# Reworking a minibinder against a Lactococcus Xre-family regulator

The starting design was a 92-residue minibinder that laid two helices against an Xre-family transcriptional regulator from Lactococcus lactis subsp. cremoris. All structures and outcomes here were computed by a predictive model, not measured.

Target sequence, possibly a single domain: MAEDSLKDFQTLGDNELMEIKGGDLSTNIRNERLAIGLTQNQLAEQLQFSKQAVYNWEKGKCEPNIETLKALATFFNISVNKLIR

Starting binder: LSVVQVMRLNLNVLASLIKRAKKEEKKGNKELALYIYRVGLHHARRMRESIIESGDKSPPMKRILKKAKEFIKFFEKAVARMEKEVEEDRNN

Backbone model:
Amino acid sequence: MAEDSLKDFQTLGDNELMEIKGGDLSTNIRNERLAIGLTQNQLAEQLQFSKQAVYNWEKGKCEPNIETLKALATFFNISVNKLIR
Amino acid sequence: LSVVQVMRLNLNVLASLIKRAKKEEKKGNKELALYIYRVGLHHARRMRESIIESGDKSPPMKRILKKAKEFIKFFEKAVARMEKEVEEDRNN
């Protein structure tokens, strides 16, 4: 956690000049999770999803259903439209 | 999960960010602690805006909104303090 998280936190804080990929659900779920410092397992535990489901969503292998999308958007404090765009 | 339940989980995330930032402070990692406090401030402000935009004025949501505002005040003070400490280290 500490040493790997240190580099990840610094990267997120210092990446203002990096071009950010926009525009798809899998990337948005991953970026929002990373922005608040959660692992995939932690996100799954917080919202009571399976770990495999979170992994598959972030890889684009499947999509959350609408109720799960609403819970993710609420948890990340963004609109569903911003999460899925 | 209900919207109220999910918003309560957001409060747990904010508390966790405080613990993580304080841990890095104790290790002497002031720049990382500052970054984590800024992440918390941003998340707490987005939480406040999301609750306001929802228009939900039910008592449970009002209590959650009050807590989000308290987290914002805490994070604002922590960020200001850490910015000063980081600046002082650079000047020494």
């Amino acid at each position: 956690m500490a040493e790997d998280s240190l580099k990840d936190f610094q990267t997120l804080g210092d990446n203002e000049l990096m071009e950010i990929k926009g525009g798809d659900l899998s990337t948005n779920i991953r970026n929002e999770r990373l922005a608040i410092g959660l692992t995939q397992n932690q996100l799954a535990e917080q919202l009571q999803f399976s770990k495999q489901a979170v992994y598959n969503w972030e890889k684009g292998k499947c999509e959350p259903n609408i109720e799960t999308l609403k819970a993710l958007a609420t948890f990340f404090n963004i609109s569903v439209n911003k999460l899925i765009r | 999960l209900s919207v109220v339940q999910v918003m309560r989980l957001n409060l747990n995330v904010l508390a966790s960010l405080i613990k993580r930032a304080k841990k890095e402070e104790k290790k002497g990692n002031k720049e990382l602690a500052l970054y984590i406090y800024r992440v918390g401030l941003h998340h707490a402000r987005r939480m406040r805006e999301s609750i306001i935009e929802s228009g939900d004025k039910s008592p449970p949501m009002k209590r959650i909104l009050k807590k989000a505002k308290e987290f914002i005040k805490f994070f604002e003070k922590a960020v200001a303090r850490m910015e000063k400490e980081v600046e002082e280290d650079r000047n020494n």

On binder helix 1, Val6, Met7, Leu9 and Val13 covered a largely nonpolar patch formed by target Ile36, Leu47, Thr74 and Phe75, while the binder's Asn10 hydrogen-bonded to target Asn77 and the Phe75 backbone. On binder helix 2, His43 rested against target Ile36, Arg46 formed a salt bridge with target Glu32, and Met47 and Ser50 met target Asn77.

Every change was made to the best binder so far, called the template.

## Trial 1: Val13Phe

Val13, on helix 1, touched target Ile36 and Phe75. What Val13Phe did to predicted binding was strengthen it, and the variant became the template. The ring kept both contacts and added target Leu38 and Gln46, probably filling hydrophobic space beyond valine's reach.

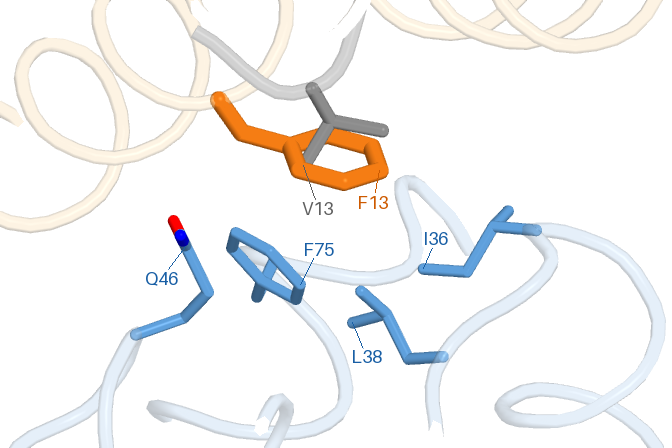
Val13Phe, with the old side chain in gray, the new one in orange, and target Ile36, Leu38, Gln46 and Phe75 in blue. These views use one predicted model apiece and draw its polar contacts as dashes; the text counts only contacts that most of the models share.

## Trial 2: His43Tyr

His43 lay against target Ile36 and Phe76 and hydrogen-bonded to target Asn77 and the Phe75 backbone. The predicted affinity of His43Tyr came out far behind the template's. No reliable pose emerged, and the larger ring may not have fitted among this template's side chains.

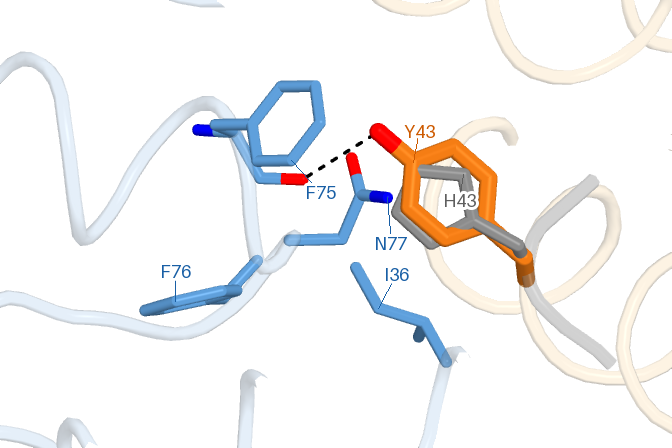
His43Tyr beside target Ile36, Phe75, Phe76 and Asn77.

## Trial 3: Leu1Met

Leu1, in the binder's opening loop, only grazed target Leu47. Leu1Met showed a gain in computed affinity and was kept. Methionine settled against that leucine, perhaps helped by its longer, flexible chain, and the backbone of binder Leu9 gained a hydrogen bond to target Gln46.

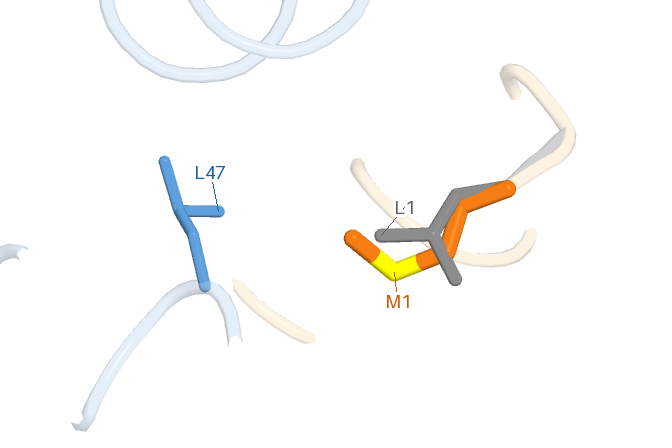
Leu1Met beside target Leu47.

## Trial 4: Asn10Gly

Asn10 hydrogen-bonded to target Asn77 and the backbone of target Thr74 and Phe75. Incorporating Asn10Gly was predicted to reduce affinity. Glycine hardly reached target Phe75, and giving up those bonds with nothing in return was the likely cost.

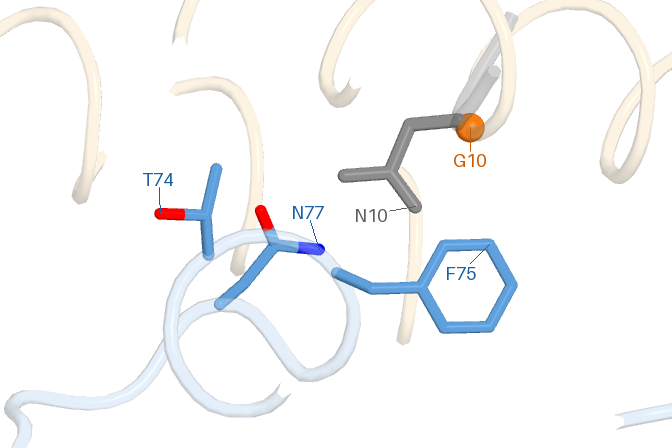
Asn10Gly beside target Thr74, Phe75 and Asn77.

## Trial 5: Asn12Gln + Met47Asn

Asn12, on helix 1, brushed target Gln46, and Met47 leaned on target Asn77. Modelling the pair suggested much poorer binding. It produced no dependable pose, so neither change could be singled out.

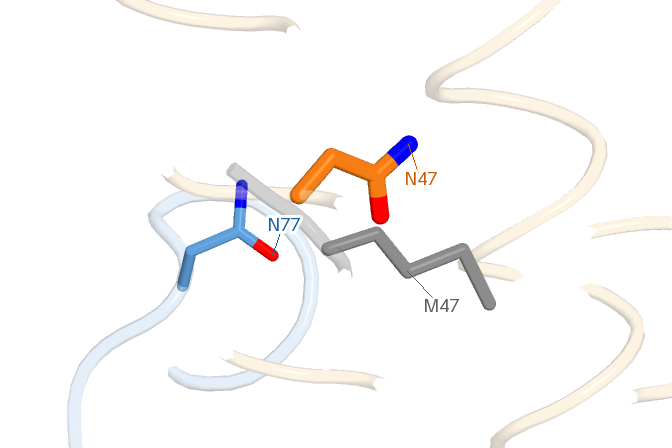
Met47Asn beside target Asn77.

## Trial 6: Asn10Glu + Phe13Ile + Tyr35Trp + Arg46Ala

Asn10 bonded to target Thr74, Phe75 and Asn77, Phe13 covered the nonpolar patch, and Arg46 paired with target Glu32. Tyr35, on helix 2, had no stable contact. In summary, the prediction was a large setback. The binder could not be placed reliably, possibly because polar and nonpolar contacts were disturbed together.

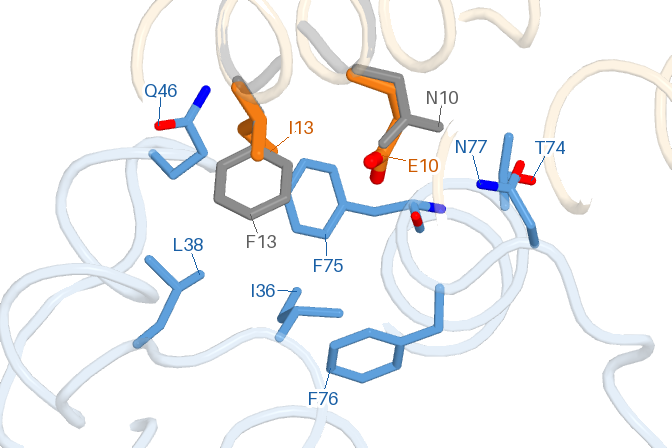
Phe13Ile and Asn10Glu, overlaid on the template's pose, near target Ile36, Leu38, Phe75 and Asn77.

## Trial 7: His43Tyr

In the template carrying Met1, His43 still bonded to target Asn77 and the Phe75 backbone. The effect of His43Tyr on predicted binding was to weaken it greatly. Again there was no trustworthy pose, so the altered opening loop had apparently done nothing to accommodate tyrosine.

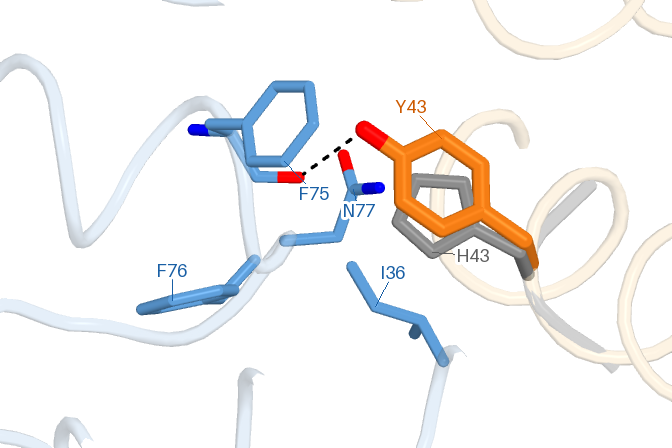
His43Tyr with target Ile36, Phe75, Phe76 and Asn77.

## Trial 8: Val3Met + Met7Gln + Phe13Asp + Arg46Glu

Val3 grazed target Thr74, Met7 rested on it, Phe13 sat on the nonpolar patch, and Arg46 faced target Glu32. The variant's modelled affinity fell far behind the template's, with no reliable pose. Aspartate on a greasy surface and glutamate opposite another glutamate were both plausible causes, though neither was isolated.

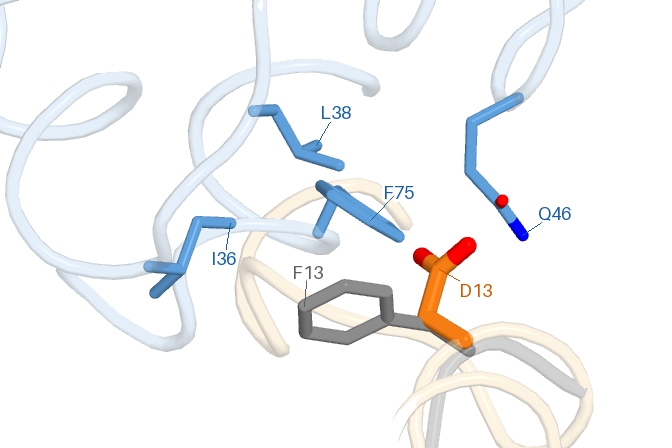
Phe13Asp, overlaid on the template's pose, near target Ile36, Leu38, Gln46 and Phe75.

## Trial 9: Val3Glu + Tyr35Lys

Val3, early in helix 1, lightly touched target Thr74, while Tyr35 had no lasting partner. The variant registered a gain in predicted affinity, and both changes were carried forward. Glu3 and Lys35 were just as peripheral as the old residues, so the contacts did not explain the gain.

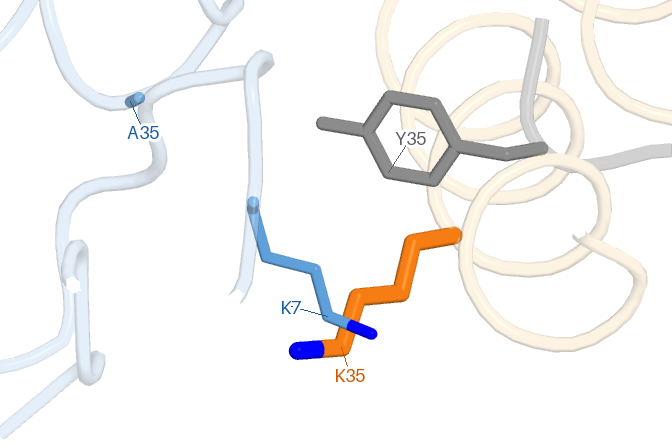
Tyr35Lys with target Lys7 and Ala35.

## Trial 10: Asn12Ser + Arg20Gln + Ile36Leu + Val39Ile

On helix 1, Asn12 skimmed target Gln46, and Arg20 skimmed target Phe9, Gly37 and Leu38. On helix 2, binder Ile36 and Val39 touched target Phe9, with Val39 also meeting target Ile36. Incorporating the four changes was expected to reduce affinity. Ile39 still met target Ile36, but none of the new residues held target Phe9, which may have contributed.

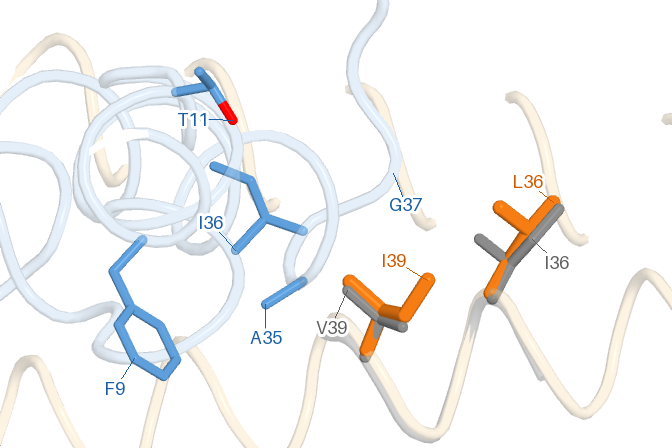
Val39Ile and Ile36Leu near target Phe9, Ala35, Ile36 and Gly37.

## Trial 11: Glu24Tyr + Glu31Asp + Val39Glu + Arg46Lys

Binder Glu24 and Glu31 had no stable contacts, Val39 touched target Phe9 and Ile36, and Arg46 bonded to target Glu32 and the Phe76 backbone. The calculation suggested much poorer binding and gave no dependable pose. A charge at the nonpolar position 39 was one suspect among the four changes.

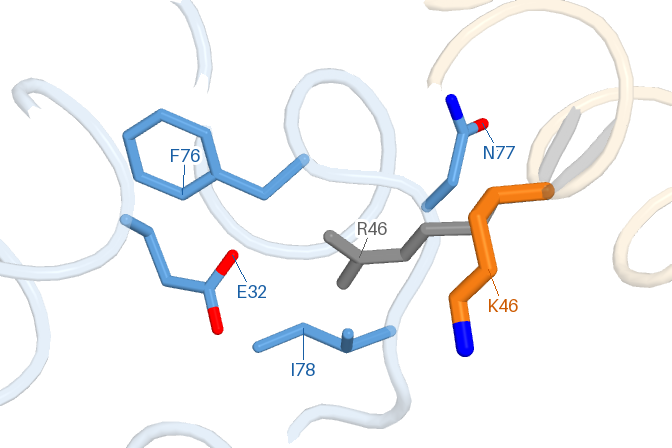
Arg46Lys, overlaid on the template's pose, near target Glu32, Phe76, Asn77 and Ile78.

## Trial 12: His43Phe

His43 touched target Ile36 and bonded to target Asn77 and the Phe75 backbone. His43Phe amounted to a large predicted setback. The ring kept only the Ile36 contact, and binder Asn10 lost its bond to target Thr74. Since a phenyl ring cannot make histidine's hydrogen bonds, the site seemed to need a polar group as well as packing.

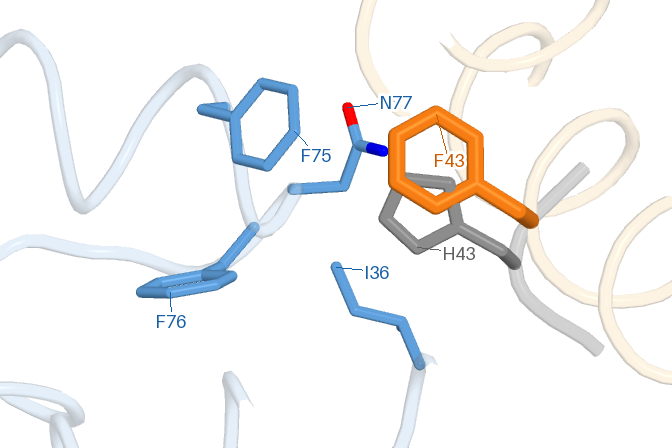
His43Phe beside target Ile36, Phe75, Phe76 and Asn77.

## Trial 13: Met7Arg + Leu9Ala + Asn10Gly + His43Tyr

Met7 rested on target Thr74, and Leu9 met target Gln46 and Leu47. Asn10 and His43 each bonded to target Asn77 and the Phe75 backbone. What these changes did to predicted binding was strengthen it, and all four entered the template.

Arg7 hydrogen-bonded to target Asn77 and the Thr74 backbone, both former partners of Asn10, and Ala9 touched target Phe75. Tyr43 lay against target Ile36, Phe75 and Asn77 and bonded to the Phe75 backbone.

Asn10Gly and His43Tyr had each fared badly alone. Plausibly, glycine made room for tyrosine while arginine replaced some of the missing bonds, although no variant separated these contributions.

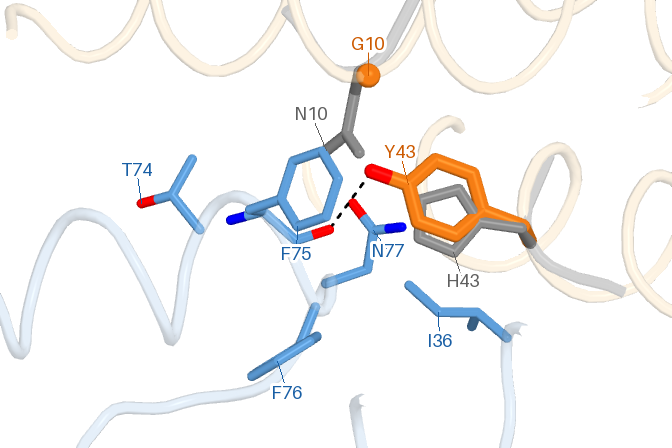
His43Tyr and Asn10Gly near target Ile36, Thr74, Phe75 and Asn77.

## Trial 14: Ala9Lys + Gly10Leu + Phe13Met + Tyr43Arg

Ala9, Phe13 and Tyr43 all pressed on target Phe75, which Gly10 just reached. Set against the template, the variant's predicted affinity came out far behind. No reliable pose emerged, perhaps because two rings were removed while two small positions grew bulky.

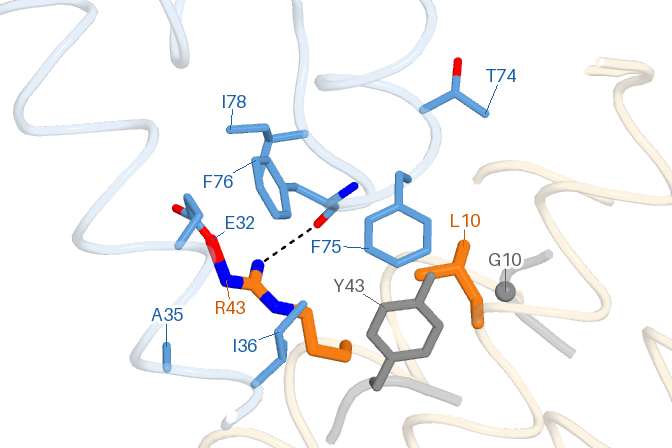
Tyr43Arg and Gly10Leu near target Glu32, Ile36, Thr74 and Phe75.

## Trial 15: Val39Glu

Val39 lay against target Ile36. Val39Glu showed a loss in computed affinity. Glutamate made no stable contact, binder Arg20 lost its bond to the backbone of target Gly37, and Tyr43 came off target Asn77. A carboxylate was probably a poor partner for the target's isoleucine.

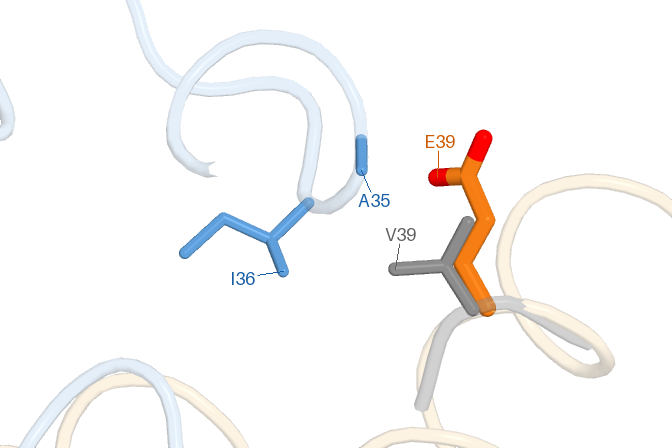
Val39Glu beside target Ala35 and Ile36.

## Trial 16: Tyr43Arg

Tyr43 contacted target Ile36, Phe75 and Asn77. Incorporating Tyr43Arg was predicted to reduce affinity sharply. Arginine kept the Ile36 contact and the bond to the Phe75 backbone but no longer packed against target Phe75 or Asn77. A hydrogen bond apparently could not stand in for the ring's broad surface.

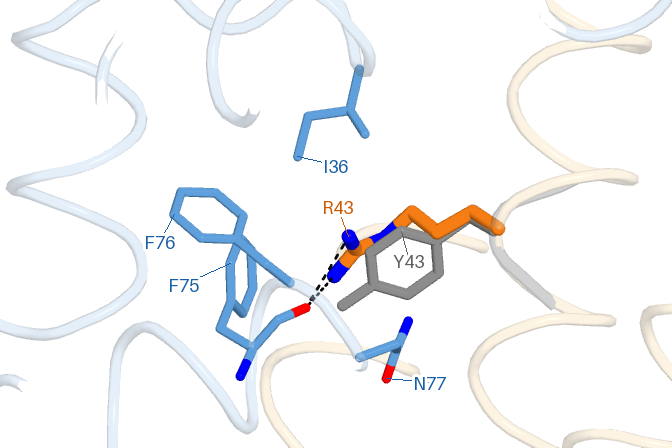
Tyr43Arg, with the template overlaid on the new pose, near target Ile36, Phe75, Phe76 and Asn77.

## Trial 17: Arg46Leu

Arg46 formed the salt bridge with target Glu32, bonded to the backbone of target Phe76 and touched target Asn77. Modelling Arg46Leu suggested essentially unchanged binding, and the template kept arginine. Leucine retained only the Asn77 contact, so the polar bonds may have contributed little overall, as often happens where water competes for them.

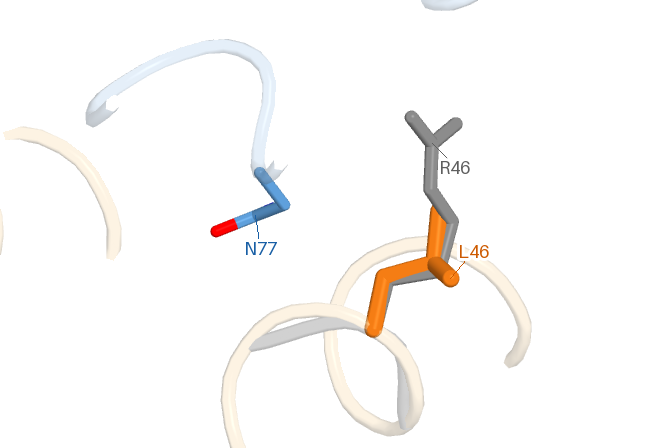
Arg46Leu, with the template overlaid on the new pose, near target Asn77.

## Trial 18: Tyr43Trp + Met47Tyr

Tyr43 sat against target Ile36, Phe75 and Asn77, while Met47 only brushed Asn77. The predicted result was a large setback, with no trustworthy pose. Two bulkier side chains may have overcrowded the site, though neither was tried alone.

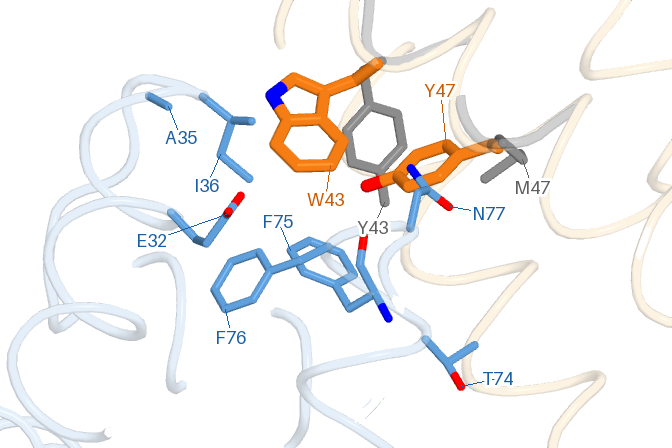
Tyr43Trp and Met47Tyr, overlaid on the template's pose, near target Ile36, Phe75, Phe76 and Asn77.

## Trial 19: Arg7Pro + Arg46Gly

Arg7 bonded to target Thr74 and Asn77, and Arg46 to target Glu32 and Phe76. The pair's effect on predicted binding was to weaken it greatly. The pose shifted: Pro7 touched target Thr74 without hydrogen bonds, Gly46 only grazed target Asn77, and binder Tyr43 and Ser50 came away from it. Besides losing bonds, proline and glycine may have destabilized their helices.

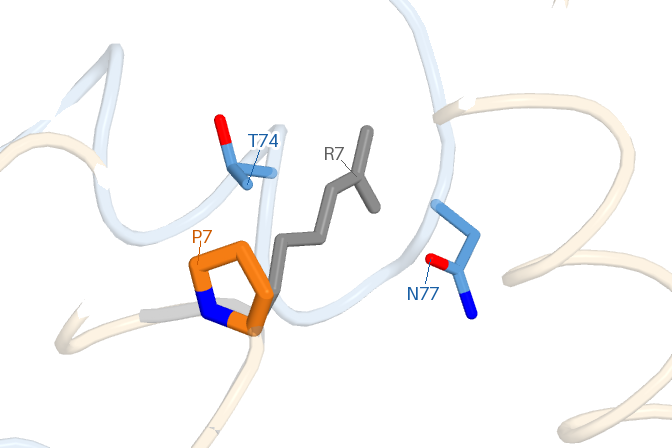
Arg7Pro beside target Thr74 and Asn77.

## The final design

The best design came from trial 13 and was predicted to bind far better than the start, with a confidently modelled interface. It carried Leu1Met + Val3Glu + Met7Arg + Leu9Ala + Asn10Gly + Val13Phe + Tyr35Lys + His43Tyr.

Final binder: MSEVQVRRAGLNFLASLIKRAKKEEKKGNKELALKIYRVGLHYARRMRESIIESGDKSPPMKRILKKAKEFIKFFEKAVARMEKEVEEDRNN

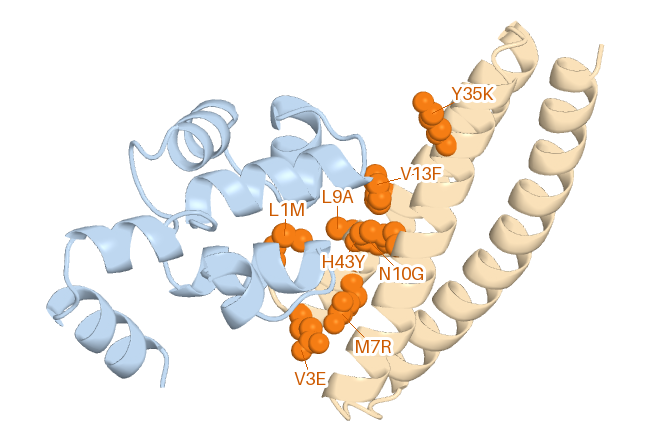
The final complex, with the target in pale blue, the binder in pale orange, and side chains that differ from the start as orange spheres.

## What this target wanted from a binder

The predictions favored nonpolar cover for target Ile36, Leu38, Leu47 and Phe75. The binder supplied it with an aromatic ring at position 13, valines at 6 and 39, and methionine at 1.

They also favored hydrogen bonds to target Asn77 and the backbone of target Thr74 and Phe75. Binder Asn10 with His43 provided these, but the set of Arg7, Ala9, Gly10 and Tyr43 did better. Position 43 did best with a ring that could also hydrogen-bond, and tyrosine was favored only within that set. Position 46 accepted leucine in place of arginine, despite the lost salt bridge.

The predictions argued against glutamate at binder position 39, phenylalanine or arginine at 43, and removing Asn10 without replacing its bonds. On the weaker evidence of combined changes, they also disfavored a negative charge at 13, extra bulk at 43 and 47, and proline at 7 together with glycine at 46.